Mutating a minibinder against a ProQ/FINO family protein

The target is a ProQ/FINO family protein, or possibly one domain of it, from Providencia alcalifaciens.

Target sequence: MSLEEAIAVLSEYSPNLFPNGQLRPMAIGTRGALFADKKEQELSISYKKIKRCLAAISHSVKYRTTIMPDAVRFDKDGQPSGVVTELDVADTLKRIQKLAK

The binder has 79 residues and starts as: SAEMRAILDKKGNLKRLKVFVNGKWYSFNAKIVPELAEFFLLLAENILKKLKESGKPDSEAGKEVKKAIEVLRKLVAAQ

Co-folded model of the target and the binder:
Amino acid sequence: MSLEEAIAVLSEYSPNLFPNGQLRPMAIGTRGALFADKKEQELSISYKKIKRCLAAISHSVKYRTTIMPDAVRFDKDGQPSGVVTELDVADTLKRIQKLAK
Amino acid sequence: SAEMRAILDKKGNLKRLKVFVNGKWYSFNAKIVPELAEFFLLLAENILKKLKESGKPDSEAGKEVKKAIEVLRKLVAAQ
């Protein structure tokens, strides 16, 4: 699944998560919130596909470059919900380091 | 507090970038840094901003991150 496909799929069901397709840090618990929406609204997207889309986004270089200290996290409804921490940045650096052999 | 240091070769080109975050140093060779130059530049600017806020812009850490910013600025401009 491509990054562009994953953004398009999630934006169909949660248009405020990435306004205009622009990646930004997601709130902690976004997977659970999207799962709740699927269940409560009886959405046609599967739980497996939601997970695949989120994985494609979170593992992408483009998403990782949004993980800056003090960057605001946004929930699926476009509301501020937390901030990127030093621990989050360290995790991102560790993942980038694994790509650089 | 976070830090960043650019290690240069004899010609002044980036050889290695080192970043200190959450109590640990991470090292990146020059091959990967240009593809992520904007990310590292934004991170360097954030580090310098926090040093300024704590009254330490001219500390050893402040001088090192300012050097890294200059190198990263050139890498971003080359794109």

The site comprises two largely helical stretches of the target, H59 to D70 and E86 to A100. All structures and outcomes here are computed predictions, untested by experiment. The parent is the best design so far. Mutated residues belong to the binder, and the residues they touch belong to the target.

1. Problem: Strand residue V21 touches target E86, V89, A90 and L93, while helix residue N46 touches P69. How does V21W/N46E fare? Solution: It scores above the starting design and becomes the parent. W21 adds P69 and a hydrogen bond to the E86 backbone, while E46 still meets P69. The broad indole may help, though the mutations are not tested separately.

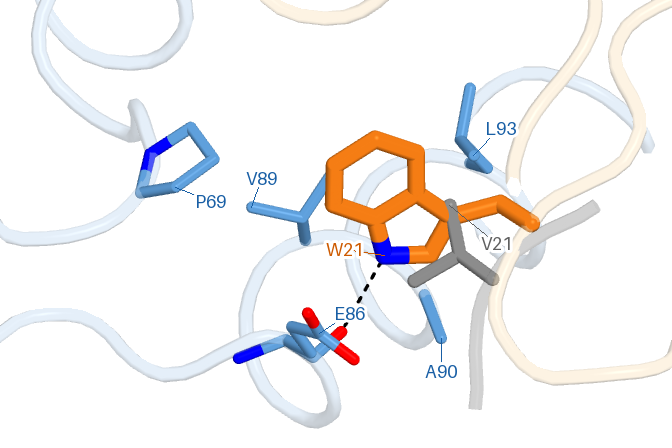
V21W beside target P69, E86, V89, A90 and L93, with the old side chain gray, the new orange and the target blue. Only one of the repeated predictions is pictured each time, with dashes for its possible hydrogen bonds; a bond that most other predictions lack is treated as absent in the text.

2. Problem: In the binder's helix, E38 lies against target T65 and E46 against P69. What does E38L/E46N do? Solution: The mutant scores above the parent and replaces it. Both contacts persist, and binder L43 gains V89. Leucine may suit threonine's methyl group, or shedding negative charge may help.

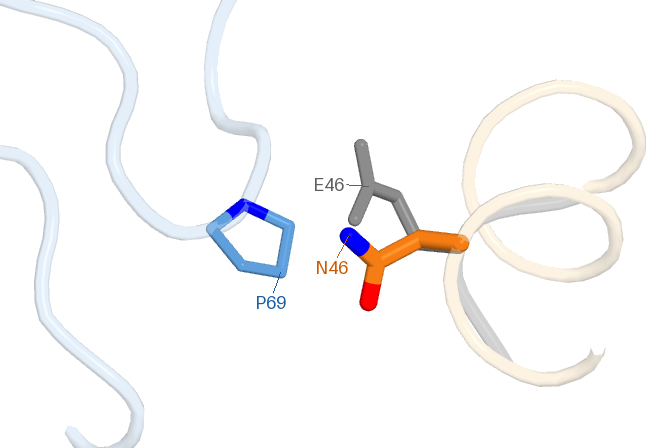
E46N beside target P69.

3. Problem: W21 spans target P69, E86, V89, A90 and L93, and strand residue Y26 meets L93, K94 and Q97. What about W21M/Y26F? Solution: This pair scores below the parent. M21 loses P69 and the hydrogen bond, and F26 trades Q97 for A90. The losses may add up, but neither mutation can be singled out.

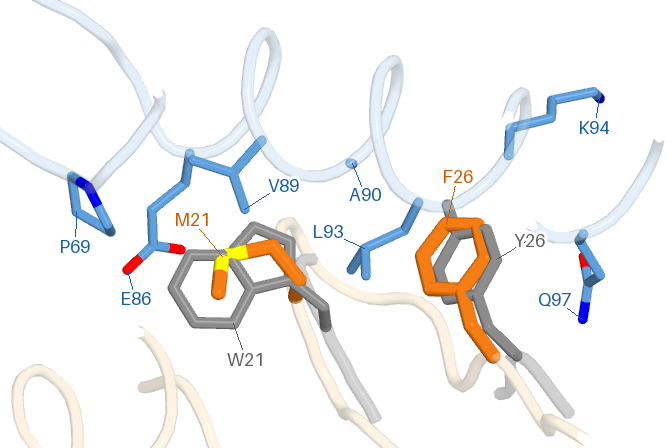
W21M/Y26F with target P69, E86, V89, A90, L93, K94 and Q97.

4. Problem: W21 hydrogen-bonds to target E86, and helix residue L36 touches V61 and I96. Where does W21M/L36N land? Solution: It scores about level, so the parent stays. M21 lacks that bond and N36 leaves V61, but new hydrogen bonds from N36 to R64 and from binder N22 to E86 may compensate.

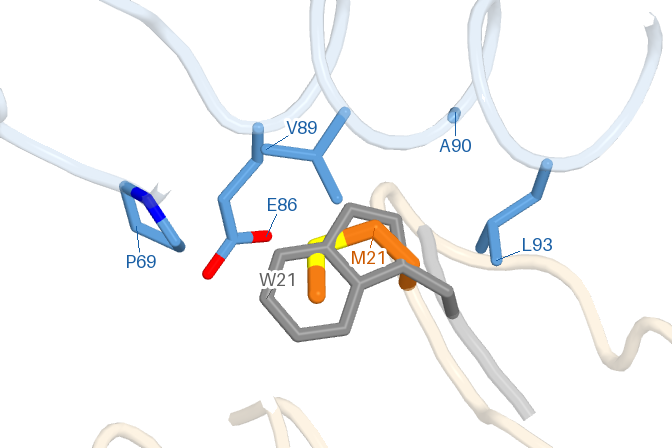
W21M amid target P69, E86, V89, A90 and L93.

5. Problem: Helix residues L42 and N46 rest on target M68 and P69, respectively. How does L42Y/N46S compare? Solution: It scores far below the parent. Y42 reaches both residues and S46 keeps P69, but binder L36, L38 and L43 each lose a contact. The bulky ring may displace the helix, though serine could contribute.

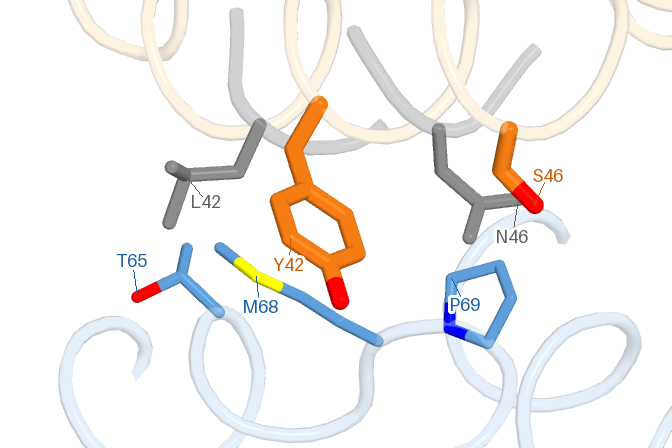
L42Y/N46S near target T65, M68 and P69.

6. Problem: Strand residue N29 hydrogen-bonds to the backbone of target A100, and helix residue F39 nestles among T65, M68, T92, L93 and I96. What comes of N29L/F39W? Solution: The mutant falls far below the parent. L29 cannot make the bond. W39 keeps its neighbors and bonds to the I67 backbone, but binder L38 and L43 lose contacts, suggesting crowding.

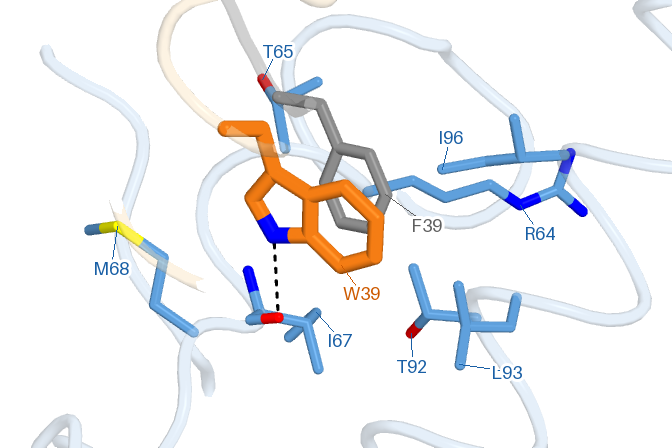
F39W among target R64, T65, I67, M68, T92, L93 and I96.

7. Problem: Helix residue E35 only grazes target V61, while F39 fills the hollow between M68 and L93. How does E35G/F39Y do? Solution: It scores below the parent. G35 makes no lasting contact, and Y39 bonds to the I67 backbone but loses L93. The hydroxyl may shift the ring, and glycine may loosen the helix.

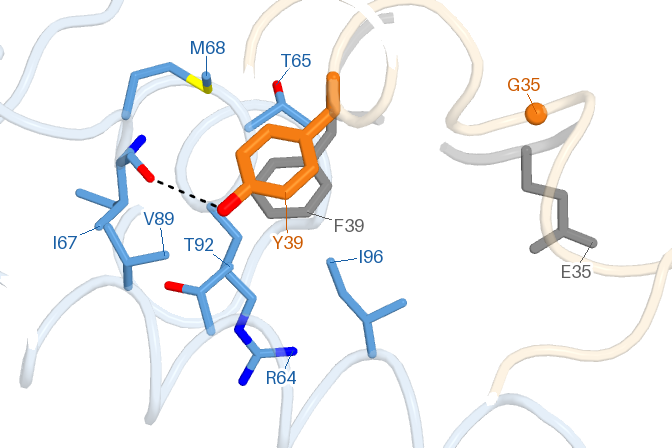
F39Y/E35G with target R64, T65, I67, M68, V89, T92 and I96.

8. Problem: Loop residue K31 has no stable target contact, and L36 touches V61 and I96. What does K31R/L36Y bring? Solution: Scoring above the parent, it takes over. Y36 keeps both contacts, adds R64 and L99, and hydrogen-bonds to R64. R31 still makes no stable contact, so tyrosine's reach and hydroxyl are the likelier explanation.

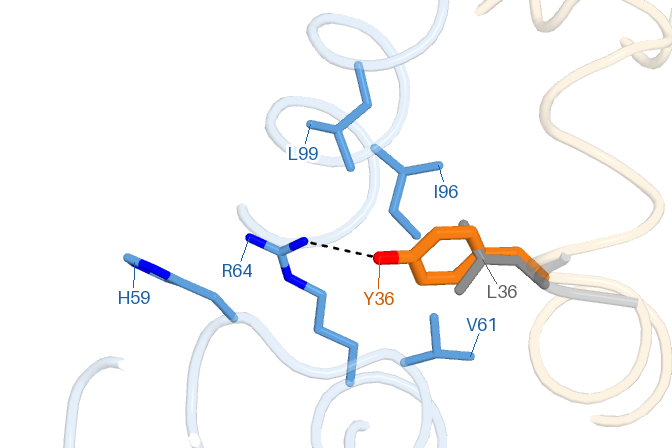
L36Y beside target H59, V61, R64, I96 and L99.

9. Problem: W21 reaches target P69 and E86, while F39 touches R64, T65, M68, T92, L93 and I96. What happens with W21M/F39P? Solution: The result scores below the parent. M21 again loses P69 and its hydrogen bond, and P39 meets only V61 and T65. Proline probably empties the hollow and strains the helix.

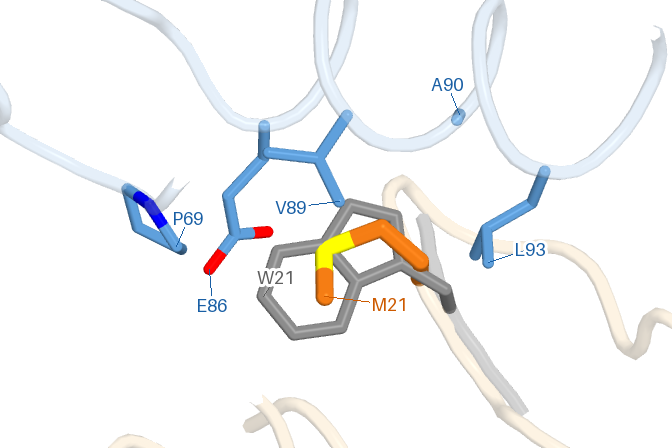
W21M against target P69, E86, V89, A90 and L93.

10. Problem: E35 now touches target V61, and helix residue F40 touches I96. Does E35R/F40L shift the outcome? Solution: The mutant scores roughly even and is not kept. R35 retains V61, while L40 loses I96 and binder K50 loses its salt bridge to D70. Neither lost contact appears essential.

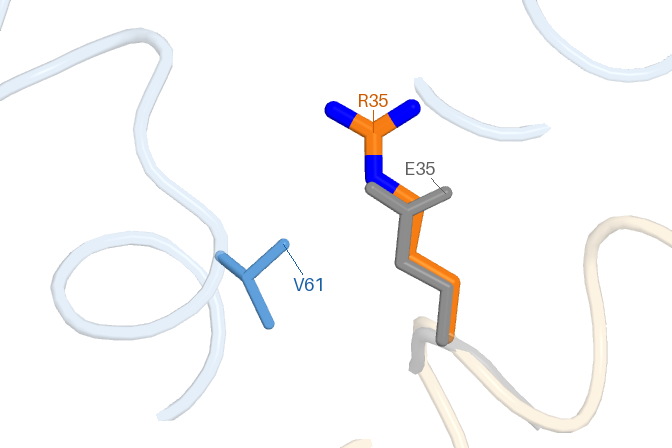
E35R next to target V61.

11. Problem: Helix residue L43 contacts target M68, P69, V89 and L93, and N46 contacts P69. How does L43I/N46E fare? Solution: It scores on a par with the parent, which stays. E46 holds P69, but I43 keeps only M68. The contacts do not explain why this costs so little.

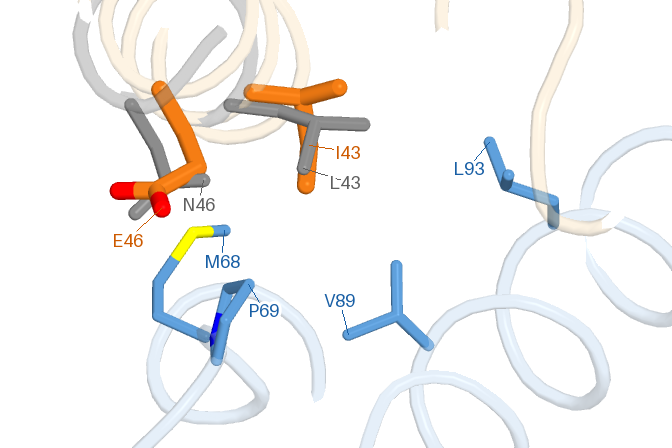
L43I/N46E near target M68, P69, V89 and L93.

12. Problem: Y26 lies along target L93, K94 and Q97, and its neighbor S27 makes a backbone hydrogen bond to Q97. What about Y26H/S27E? Solution: It scores about the same, leaving the parent in place. H26 retains just L93, and E27 keeps the bond, presumably because it needs no particular side chain.

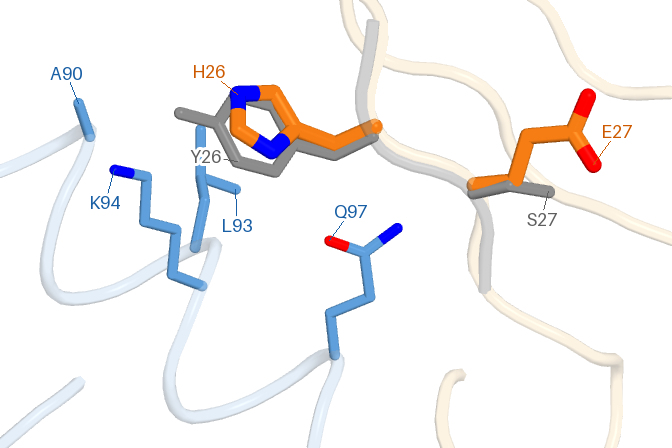
Y26H/S27E with target A90, L93, K94 and Q97.

13. Problem: Strand residues Y26 and F28 share target L93 and Q97, and also touch K94 and I96, respectively. What does Y26F/F28Y change? Solution: The mutant scores level and is set aside. Both rings keep their contacts, and Y28 adds a hydrogen bond to the L93 backbone. Either ring seems to serve.

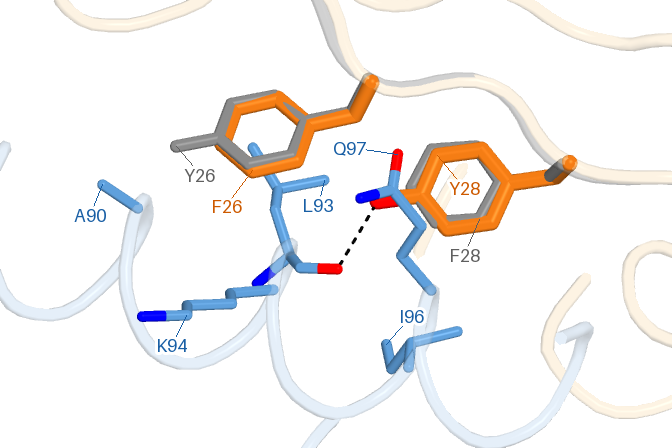
F28Y/Y26F beside target A90, L93, K94, I96 and Q97.

14. Problem: Helix residues I32 and L42 touch target A100 and M68, respectively. Where does I32V/L42K fall? Solution: It scores close to the parent, which remains. V32 still reaches A100, and K42 meets both M68 and T65. Lysine's flexible hydrocarbon stem probably stands in for leucine.

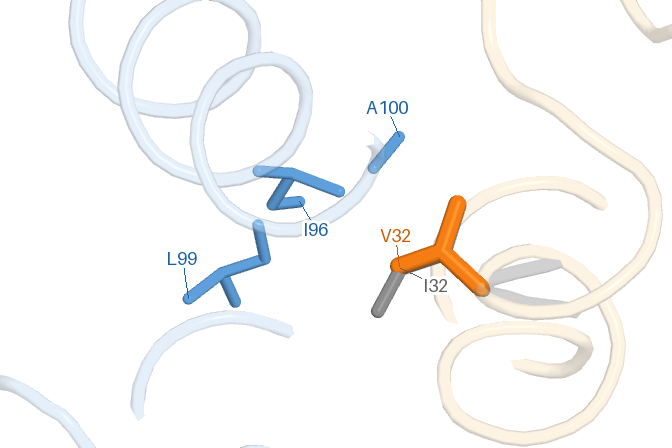
I32V near target I96, L99 and A100.

15. Problem: Y36 engages target V61, R64, I96 and L99, while L43 meets M68, P69, V89 and L93. How does Y36V/L43M compare? Solution: Far below the parent is where it scores. V36 touches only T65, without the R64 hydrogen bond, and M43 touches only L93. Since isoleucine at 43 also sheds contacts with little effect, the short valine is the likelier cause.

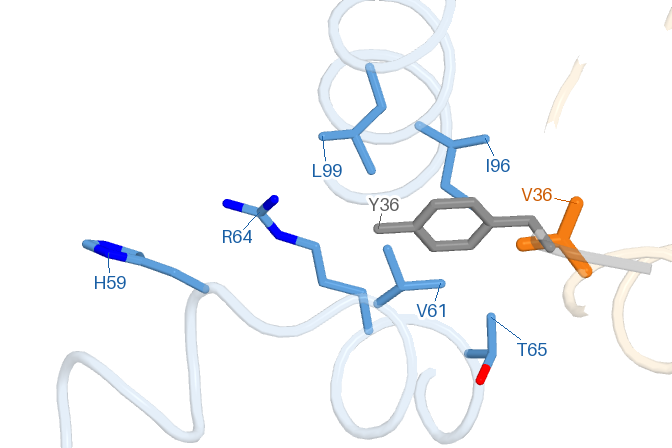
Y36V with target H59, V61, R64, T65, I96 and L99.

16. Problem: Y26 covers target L93, K94 and Q97, and L38 touches T65. What does Y26W/L38F do? Solution: It scores much like the parent and is not adopted. W26 loses Q97, and F38 keeps T65. Both positions seem to have room for a larger side chain without profiting from it.

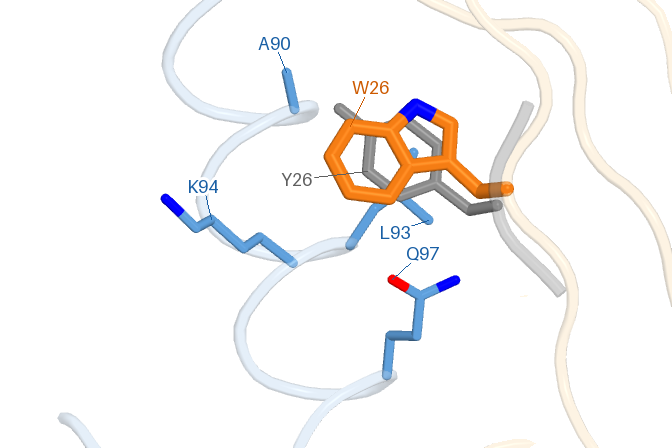
Y26W beside target A90, L93, K94 and Q97.

17. Problem: W21 hydrogen-bonds to target E86, and loop residue N22 brushes E86 and L87. What comes of W21M/N22A? Solution: The two designs score about alike, and the parent stays. M21 gives up the bond and P69, while A22 settles against E86 and L87, perhaps offsetting the loss.

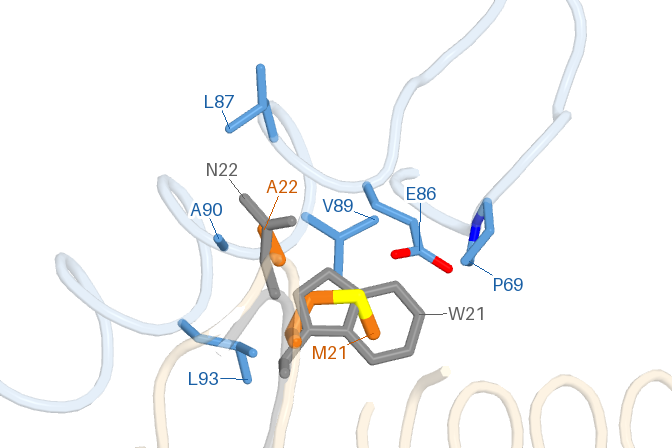
W21M/N22A amid target P69, E86, L87, V89, A90 and L93.

18. Problem: Y26 meets target L93, K94 and Q97, and L42 meets M68. How does Y26E/L42K fare? Solution: It too scores about level and is not kept. E26 merely skims Q97, binder S27 loses its backbone bond, and K42 again adds T65. The ring at 26 appears dispensable.

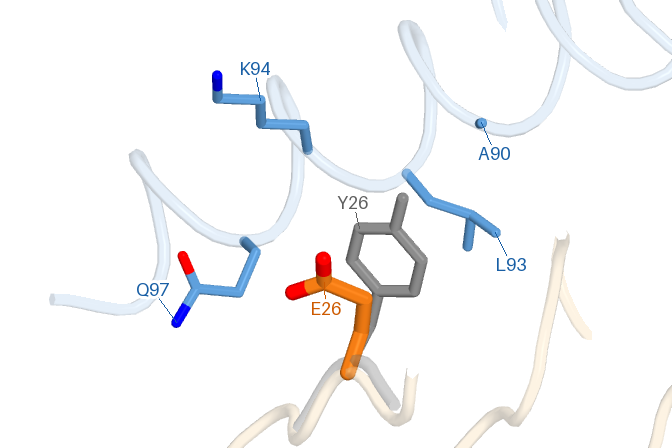
Y26E near target A90, L93, K94 and Q97.

The best design is mutant 8, which carries V21W/K31R/L36Y/E38L, with position 46 back at asparagine. It scores far above the starting design, and its interface is predicted with confidence.

Final sequence: SAEMRAILDKKGNLKRLKVFWNGKWYSFNARIVPEYALFFLLLAENILKKLKESGKPDSEAGKEVKKAIEVLRKLVAAQ

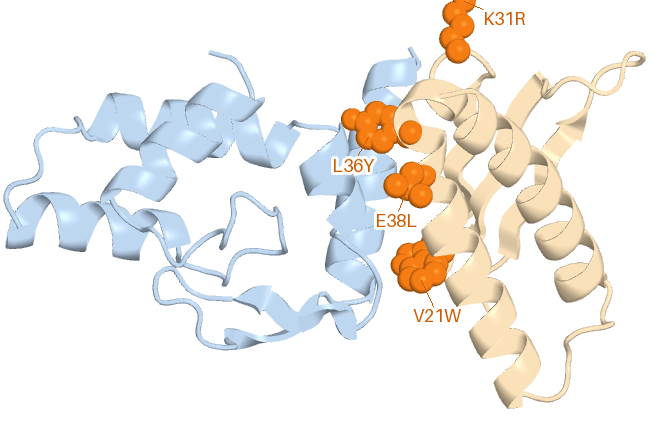
The final complex, with the target pale blue, the binder pale orange and side chains that differ from the start as orange spheres.

The predictions favor a binder that covers the target's hydrophobic surface around M68, V89, L93 and I96, with hydrogen bonds at its edges. At binder position 39 they favor phenylalanine, since every mutant with a larger ring or proline there scores below its parent. At 36 they favor tyrosine, which spans the target's nonpolar residues and bonds to R64. At 21 they lean toward tryptophan, reaching target P69 and the E86 backbone, though methionine sometimes does as well. Binder F28 and L43 round out the hydrophobic face and tolerate tyrosine and isoleucine, respectively. Position 26 is permissive, 38 takes leucine or phenylalanine, and 42 takes leucine or lysine.

Besides replacing F39, the predictions argue against Y36V/L43M, L42Y/N46S and probably leucine at 29, although paired mutations leave individual blame uncertain. A new hydrogen bond does not by itself improve predicted binding, especially when it comes at the expense of neighboring packing.